Interviewer: The target is a HicB-like antitoxin of toxin-antitoxin system domain-containing protein from Sphingomonadaceae.

Target sequence: MTHYIGVVHKDADSSYGIAFPDLPGCFSAGESLAELERNAIEALELFLDGEDVEAFPASDMTDIRAGLPEDDQGAMLMAVPFVRSGGRTVRVNFTVDAATLAAIDAAAKRRKLSRSAFLVSAAHNEMSGAH

Starting antibody Fv, with its heavy chain (HC) and light chain (LC) each numbered sequentially: VH: EVQLVQSGAEVKKPGASVKVSCKASGYTYQKSFLYWVRQAPGQGLEWIGEIKTKSGKTNFNEKFKSRATLTVDTSTSTAYLELSSLRSEDTAVYYCARIRKEIYWGQGTLVTVSS VL: DIQMTQSPSSLSASVGDRVTITCKASQNILNQLAWFQQKPGKAPKGLIRSANILESGVPSRFSGSGSGTDFTLTISSLQPEDFATYYCQQLYRLPFTFGQGTKVEIK

Computed backbone of the complex, before any changes:
Amino acid sequence: MTHYIGVVHKDADSSYGIAFPDLPGCFSAGESLAELERNAIEALELFLDGEDVEAFPASDMTDIRAGLPEDDQGAMLMAVPFVRSGGRTVRVNFTVDAATLAAIDAAAKRRKLSRSAFLVSAAHNEMSGAH
Amino acid sequence: EVQLVQSGAEVKKPGASVKVSCKASGYTYQKSFLYWVRQAPGQGLEWIGEIKTKSGKTNFNEKFKSRATLTVDTSTSTAYLELSSLRSEDTAVYYCARIRKEIYWGQGTLVTVSS
Amino acid sequence: DIQMTQSPSSLSASVGDRVTITCKASQNILNQLAWFQQKPGKAPKGLIRSANILESGVPSRFSGSGSGTDFTLTISSLQPEDFATYYCQQLYRLPFTFGQGTKVEIK
């Protein structure tokens, strides 16, 4: 999963903005950070639609921060996933220790979710930048 | 392979409105950022605004926000810039552009505003 | 708004000369700068994206450098077809402003 690092800006009397150093012209805005994130995911989808992501190499968050000027060192950075809208289900396999799998299954059961639904939900939460 | 084809030149009187079209050609029309730029005769380039074709969300240069409208007709793969309350200073070539790996430009549409 | 200032406004040079055009942003725009070439009566044509990445089909005599506020477009050996006006554009914050242009004339 490719993530692009966005630099978040907020004027005192305006909405949030996000620009992507690796994707010139890919910009988005939102009235809240949650809205900004959703709109940024859409912006990546639109900007990269039909493009090979290898033509737009993604920099690591550490490299982006190191390259920011001193005045921008306090800027919030957001890792935004690039997700192509495919819509098809694909089988995947994981290797995980038995104790961890049992914990996953217990957590899924508490939420009345299948293992697959729980794992997809957890992955979406992680990709949203909540952490 | 994607081309942006704009509508023909327009002559308008002050106070009128103009609507410039920008059609994406090709069977693989892709959703993208479309932005609009104008260039007055002998002058540089001025960014007007943009539209995200999937959601219809727009952002404008504040200078144009009260007079400009950007829309997309998905059934025809055509974007529109409408500029109202025209003044002689609005005489310019209007370009649409599509942001991708490269920025693809339409051929331009001359709008002349004169009495 | 971020102001983009190009230098010089115009220049004359001979075929084979090295030509340098500068673009200065009024605030930090990271690497979010594009260079365009425009010939009379034509739409602009992209040359450089992300300050230093050459667009497809652009001759290797064109190069870009810089980051932050100071950017340079270089033509290493000027050719007759390079007679045009050149613009920079910042793509960091709305509105996406352009430099005023640099007209390159062949002596």
């Amino acid at each position: 999963m490719t993530h692009y690092i966005g630099v978040v800006h907020k004027d005192a009397d305006s909405s949030y903005g996000i620009a992507f150093p690796d994707l010139p012209g890919c910009f988005s805005a939102g009235e809240s950070l949650a809205e900004l994130e959703r709109n940024a995911i859409e912006a990546l989808e639109l900007f990269l639609d039909g493009e090979d992501v290898e033509a737009f190499p993604a920099s690591d968050m550490t490299d982006i921060r190191a390259g920011l000027p001193e005045d921008d060192q306090g800027a919030m950075l957001m890792a935004v996933p690039f997700v192509r809208s495919g819509g098809r289900t694909v089988r995947v396999n994981f290797t995980v220790d038995a104790a961890t799998l049992a914990a996953i299954d217990a957590a899924a059961k508490r939420r009345k979710l299948s293992r697959s639904a729980f794992l997809v939900s957890a992955a979406h939460n992680e990709m949203s930048g909540a952490h | 392979e994607v081309q942006l084809v704009q509508s023909g030149a327009e002559v308008k009187k002050p106070g009128a409105s103009v609507k410039v079209s920008c059609k994406a050609s090709g069977y693989t029309y892709q959703k993208s950022f479309l932005y609009w730029v104008r260039q007055a005769p002998g002058q540089g380039l001025e960014w007007i605004g943009e539209i995200k074709t999937k959601s219809g969300k727009t952002n404008f240069n504040e200078k144009f926000k009260s007079r400009a409208t950007l829309t997309v007709d998905t059934s025809t793969s055509t974007a529109y810039l409408e500029l109202s309350s025209l003044r002689s200073e609005d005489t310019a070539v209007y370009y649409c552009a599509r942001i991708r790996k490269e920025i693809y430009w339409g051929q331009g549409t001359l709008v002349t505003v004169s009495s | 708004d971020i102001q983009m200032t190009q230098s010089p406004s115009s220049l004359s040079a001979s075929v084979g000369d090295r030509v340098t055009i500068t673009c200065k942003a009024s605030q930090n725009i990271l690497n979010q700068l594009a260079w365009f070439q425009q010939k009379p009566g034509k739409a602009p044509k992209g040359l450089i994206r992300s300050a230093n990445i050459l667009e497809s089909g652009v001759p290797s005599r064109f190069s870009g450098s810089g980051s932050g506020t100071d950017f340079t477009l270089t033509i290493s050996s000027l050719q007759p077809e390079d007679f045009a006006t050149y613009y920079c554009q910042q793509l960091y914050r709305l509105p996406f402003t352009f430099g005023q242009g640099t007209k390159v004339e062949i002596k």

Designer: All structures and binding outcomes here are computed predictions, unconfirmed by measurement.

Interviewer: The first step pairs HC K54Y with LC S50Y. Does that help or hurt binding?

Designer: It is predicted to hurt, so the starting design remains the parent sequence. HC K54, in CDR-H2, lies against target E45 and L46 and forms a salt bridge with E45, while LC S50 only grazes target P24. The variant cannot be placed reliably on the target, so its contacts are unknown. Losing the charge pair or crowding the interface could be responsible, but I can't separate the two changes.

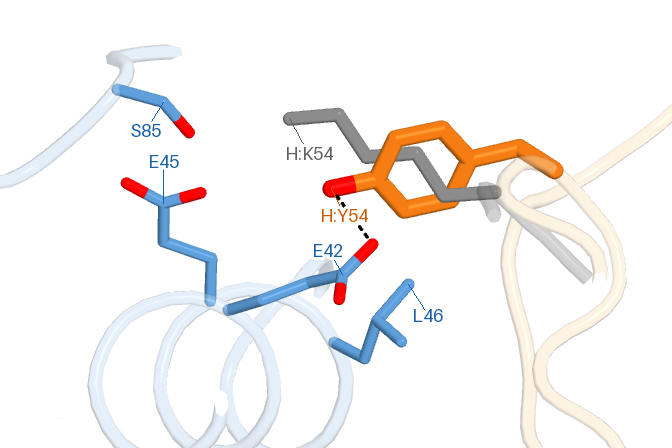
HC K54Y near target E42, E45 and L46, with the old side chain in gray, the new one in orange and target residues in blue. Throughout, dashed lines are the polar contacts of just the one model drawn; the discussion ignores those that don't recur across predictions.

Interviewer: Would I regret ordering HC F33L, as far as binding goes?

Designer: Not really; predicted binding is about the same, and the parent sequence stays. This CDR-H1 phenylalanine rests against target C26, A43 and F47, whereas leucine finds no consistent partner. Other binder residues lose contacts with target F47, F56 and L68, and HC K52 gains a hydrogen bond to target S28. The contacts don't readily explain why so much lost packing is tolerated.

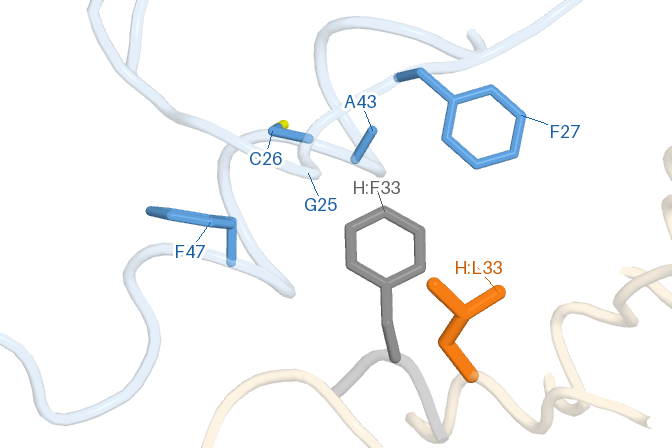
HC F33L beside target C26, A43 and F47.

Interviewer: Does a variant with HC K54R and LC L94F outperform the parent sequence?

Designer: No, its modelled binding is on par, and neither change is kept. Arginine preserves the salt bridge to target E45, while its packing shifts to E42. In CDR-L3, the new phenylalanine meets target A29, where leucine met F27. HC K31 and K57 gain salt bridges to target D49 and E35, and HC F33 trades target C26 for L46. The interface seems to rearrange without a net benefit.

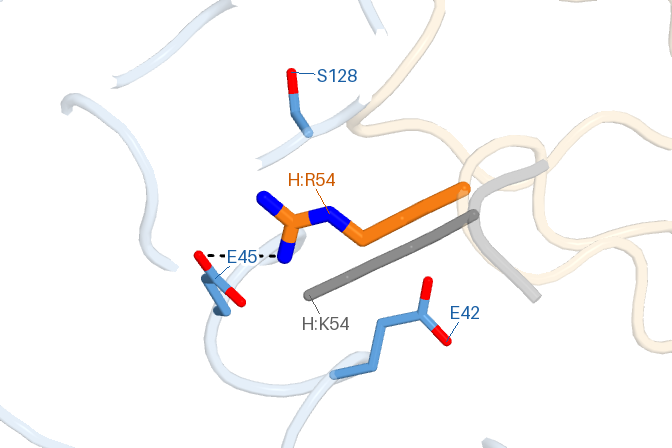
HC K54R near target E42 and E45, with the old binder laid onto the new pose.

Interviewer: How would you classify HC K57I with HC K101A: enhancing, neutral or detrimental?

Designer: Enhancing, by prediction, and both enter the parent sequence. HC K57 donates a hydrogen bond to target N39, while isoleucine only brushes N39 and E42. In CDR-H3, alanine keeps the contact that HC K101 has with target F56 but loses its backbone hydrogen bond to target E51. Meanwhile, HC Y35 gains a hydrogen bond to the backbone of target G25. Removing two long, charged side chains may let the loops settle better, though neither change can be credited alone.

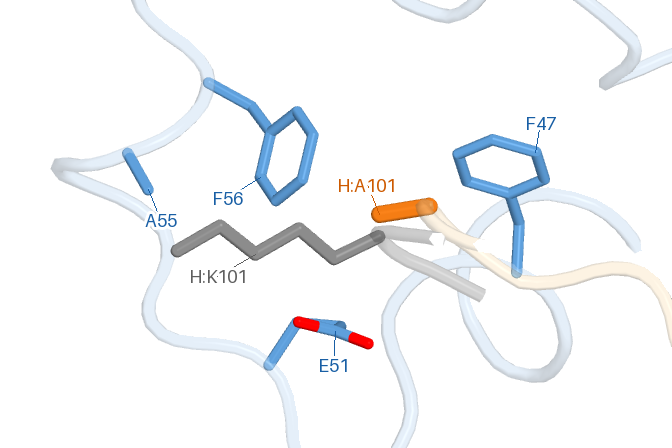
HC K101A with target F47, E51, A55 and F56.

Interviewer: What does LC Q32S do to binding?

Designer: It leaves computed binding essentially unchanged, so this step isn't adopted. The CDR-L1 glutamine touches target P21 and P24 and donates a hydrogen bond to the P21 backbone. The shorter serine retains only the P24 contact. Glutamine's extra reach apparently adds little, perhaps because its hydrogen bond just replaces one to water.

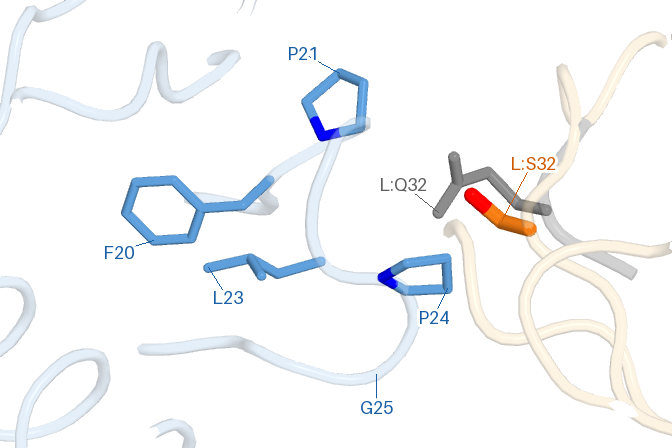
LC Q32S next to target F20, P21 and P24.

Interviewer: Should LC Y92D be considered a downgrade?

Designer: Yes, a predicted downgrade, and it is dropped. In the current parent sequence, this CDR-L3 tyrosine sits against target P69 and D72 and forms a hydrogen bond with D72. The aspartate variant gives no trustworthy model of the complex. My inference is that it gives up a broad packing surface and may also bring a negative charge near target D72.

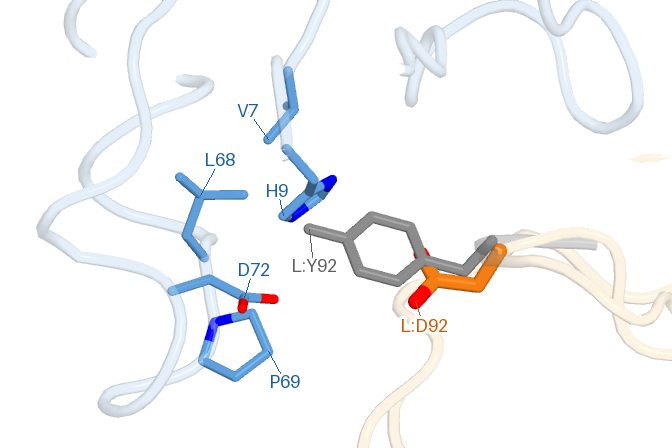
LC Y92D among target H9, P69 and D72.

Interviewer: Do HC R98T and LC Y92R together help or hurt?

Designer: They are predicted to hurt badly, and the parent sequence stands. HC R98 has no stable contact with the target, though it could support the shape of CDR-H3. LC Y92R removes the ring lying against target P69 and D72. The new arrangement is too uncertain to read, and either change could cause the damage. Still, both variants lacking that tyrosine fare worse despite opposite charges there, which suggests the ring matters.

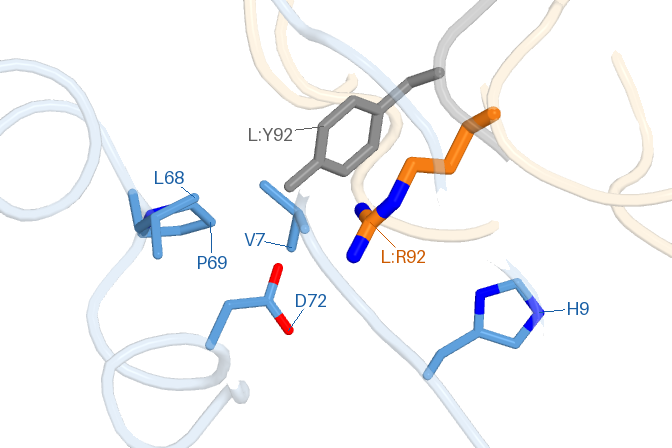
LC Y92R with target H9, P69 and D72.

Interviewer: Is HC S55R an order I'd regret?

Designer: No, it is expected to improve binding, and it carries forward. The CDR-H2 serine forms hydrogen bonds to target E42 through both backbone and side chain. Arginine lies along E42, makes a salt bridge with it and reaches target N39 with a hydrogen bond. A long, positive side chain seems to suit this acidic helix, even though the bond from HC Y35 to target G25 is lost.

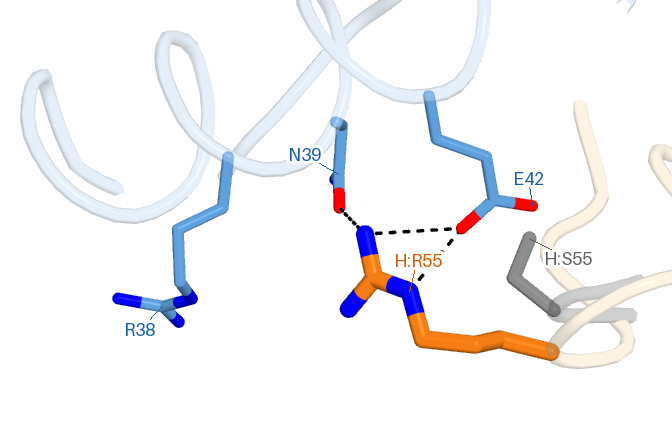
HC S55R alongside target R38, N39 and E42.

Interviewer: Is it correct to say that HC K54D outperforms the parent sequence?

Designer: No, it underperforms in the prediction, so lysine stays. Lysine contacts target E42 and pairs with E45. Aspartate touches target E42 and L46, but loses the salt bridge and puts its negative charge close to that of E42. HC I57 also loses contact with target N39. Charge is the likely explanation, which fits the earlier variant with arginine holding level and the one with tyrosine falling behind.

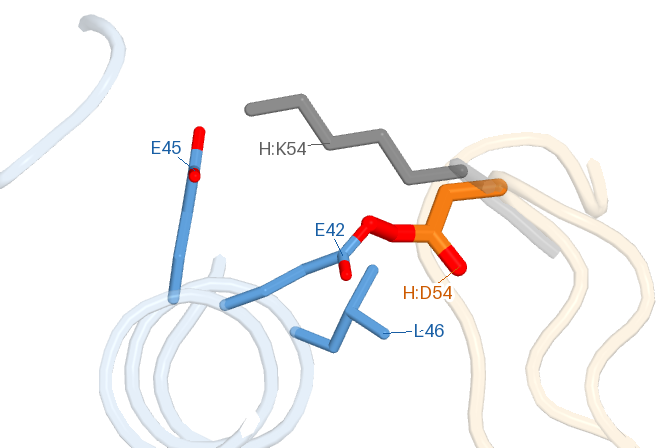
HC K54D facing target E42, E45 and L46.

Interviewer: Is LC Q32S combined with LC L94P enhancing, neutral or detrimental?

Designer: The computed effect is enhancing, and both join the parent sequence. Serine again keeps target P24 and gives up P21. Proline rests on target F27, as leucine does, and LC L30 loses its contact with target L68. These contacts don't explain the gain. Proline may steady CDR-L3 by restricting its backbone, since serine alone is neutral. But that comparison uses an earlier parent sequence, so the credit belongs to the pair.

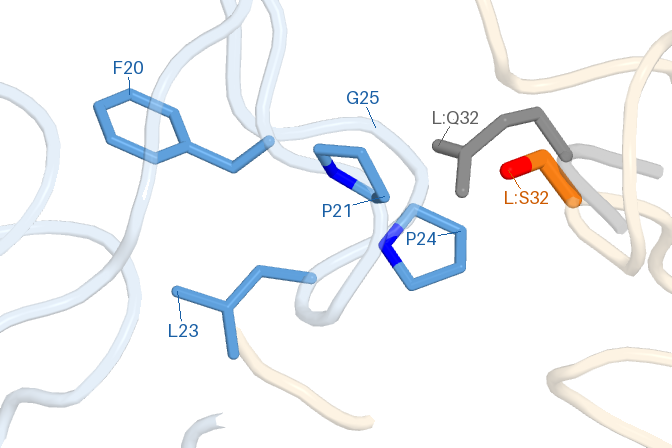
LC Q32S beside target P21, P24 and G25.

Interviewer: Explain what LC L30F does to binding.

Designer: It greatly enhances predicted binding and is kept. In the parent sequence, this CDR-L1 leucine reaches only target P21. Phenylalanine spans target P21, I64, G67 and L68, so its larger ring plausibly covers a nonpolar patch that leucine leaves partly open. LC R49 gains a hydrogen bond to the backbone of target A55, and LC Y92 settles against target A19 and P21. LC Y92 and R93 lose their polar links to target D72, which suggests those are dispensable.

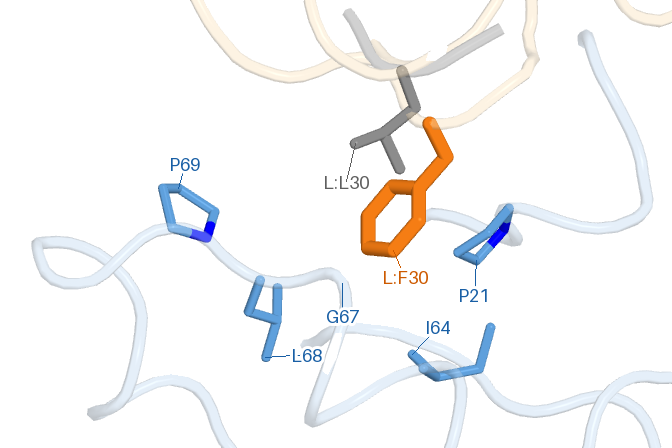
LC L30F with target P21, I64, G67 and L68.

Interviewer: Would you call HC Y29F a downgrade?

Designer: No, it is modelled as a lateral move, and tyrosine stays. Neither ring makes lasting contact with the target from this CDR-H1 position. Nearby, HC K31 picks up a contact with target E45, to no evident advantage. The tyrosine's hydroxyl appears to matter little.

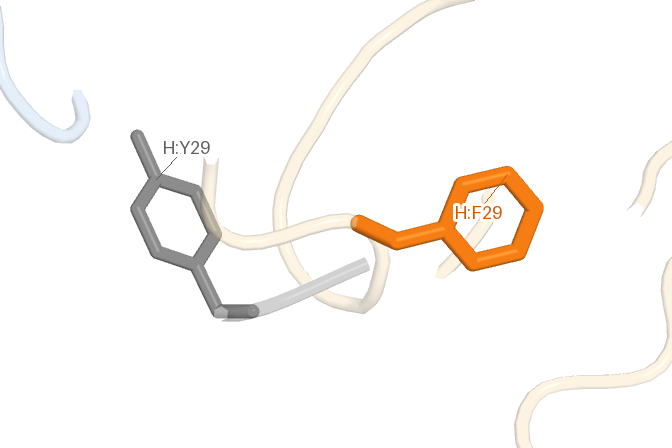
HC Y29F, with the old binder laid onto the new pose and no target residue close enough to draw.

Interviewer: Does LC L91Y help or hurt?

Designer: It hurts predicted binding, so leucine is retained. Both residues sit against target P24 and G25 and make the same backbone-to-backbone hydrogen bond with G25. What disappears is the bond between LC R49 and the backbone of target A55. The bulkier tyrosine may disturb its neighbours, but its own contacts don't account for the result.

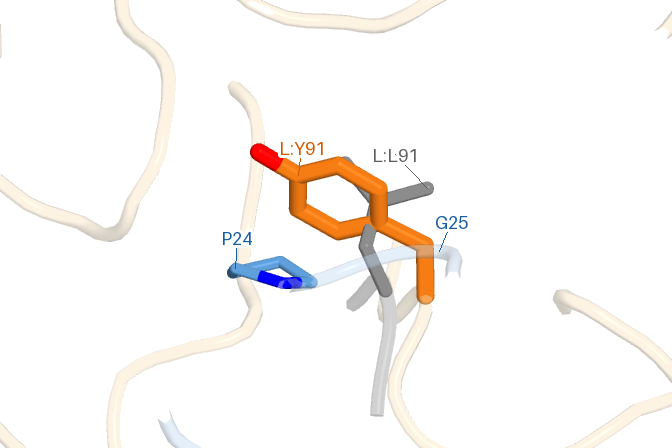
LC L91Y against target P24 and G25.

Interviewer: Would I have reason to regret ordering HC Y29R?

Designer: Not really; expected binding is unchanged, and so is the parent sequence. Like tyrosine, arginine finds no steady partner on the target, and HC K54 loses its packing against target E42. Together with the phenylalanine result, this suggests the position has little influence on the interface.

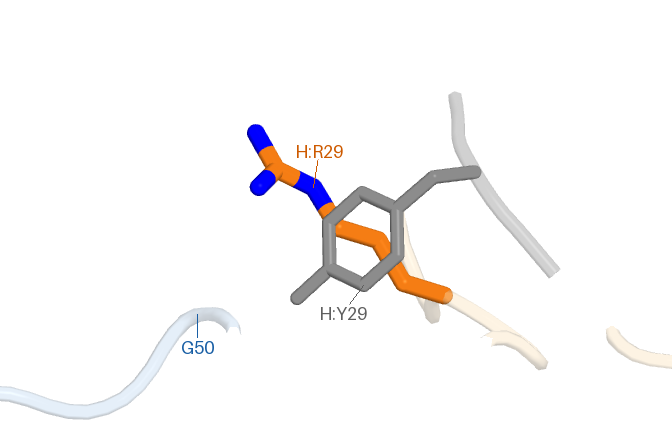
HC Y29R near target G50, with the old binder laid onto the new pose.

Interviewer: Which design comes out best overall?

Designer: The one carrying HC S55R, K57I and K101A with LC L30F, Q32S and L94P. It is predicted to bind far better than the starting design, and its interface is modelled with confidence.

Its sequence is: VH: EVQLVQSGAEVKKPGASVKVSCKASGYTYQKSFLYWVRQAPGQGLEWIGEIKTKRGITNFNEKFKSRATLTVDTSTSTAYLELSSLRSEDTAVYYCARIRAEIYWGQGTLVTVSS VL: DIQMTQSPSSLSASVGDRVTITCKASQNIFNSLAWFQQKPGKAPKGLIRSANILESGVPSRFSGSGSGTDFTLTISSLQPEDFATYYCQQLYRPPFTFGQGTKVEIK

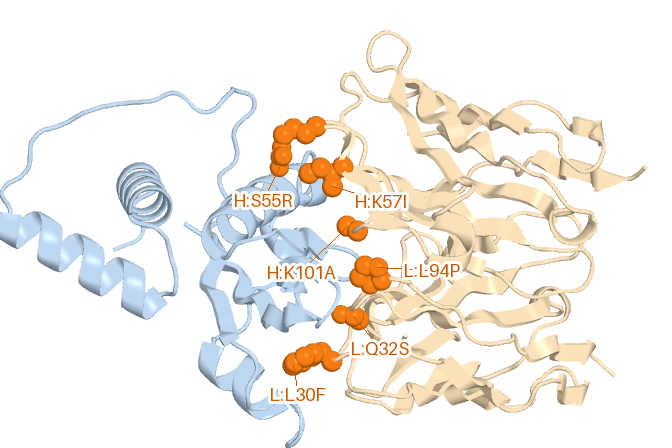
The whole final complex, with the target in pale blue, the binder in pale orange and side chains that differ from the start as orange spheres.

Interviewer: So what does this target want from a binder?

Designer: The predictions favor an aromatic ring at LC 30, covering target P21, I64, G67 and L68. They also favor long, positive side chains at HC 54 and 55, facing target E45 and E42.

Elsewhere, the favored design keeps tyrosine at LC 92 against target A19 and P21, and leucine at LC 91 against target P24 and G25. HC F33 covers target C26, L46 and F47, although leucine is tolerated there. Hydrogen bonds to the target's backbone come from residues including HC Y35, K52 and R100 and LC R49. Serine at LC 32 with proline at LC 94 is supported as a pair, as is isoleucine at HC 57 with alanine at HC 101.

The predictions argue against aspartate at HC 54 or LC 92 and against enlarging LC 91 to tyrosine. They also disfavor HC K54Y with LC S50Y, and especially HC R98T with LC Y92R. They show little to gain at HC 29, whose side chain does not engage the target.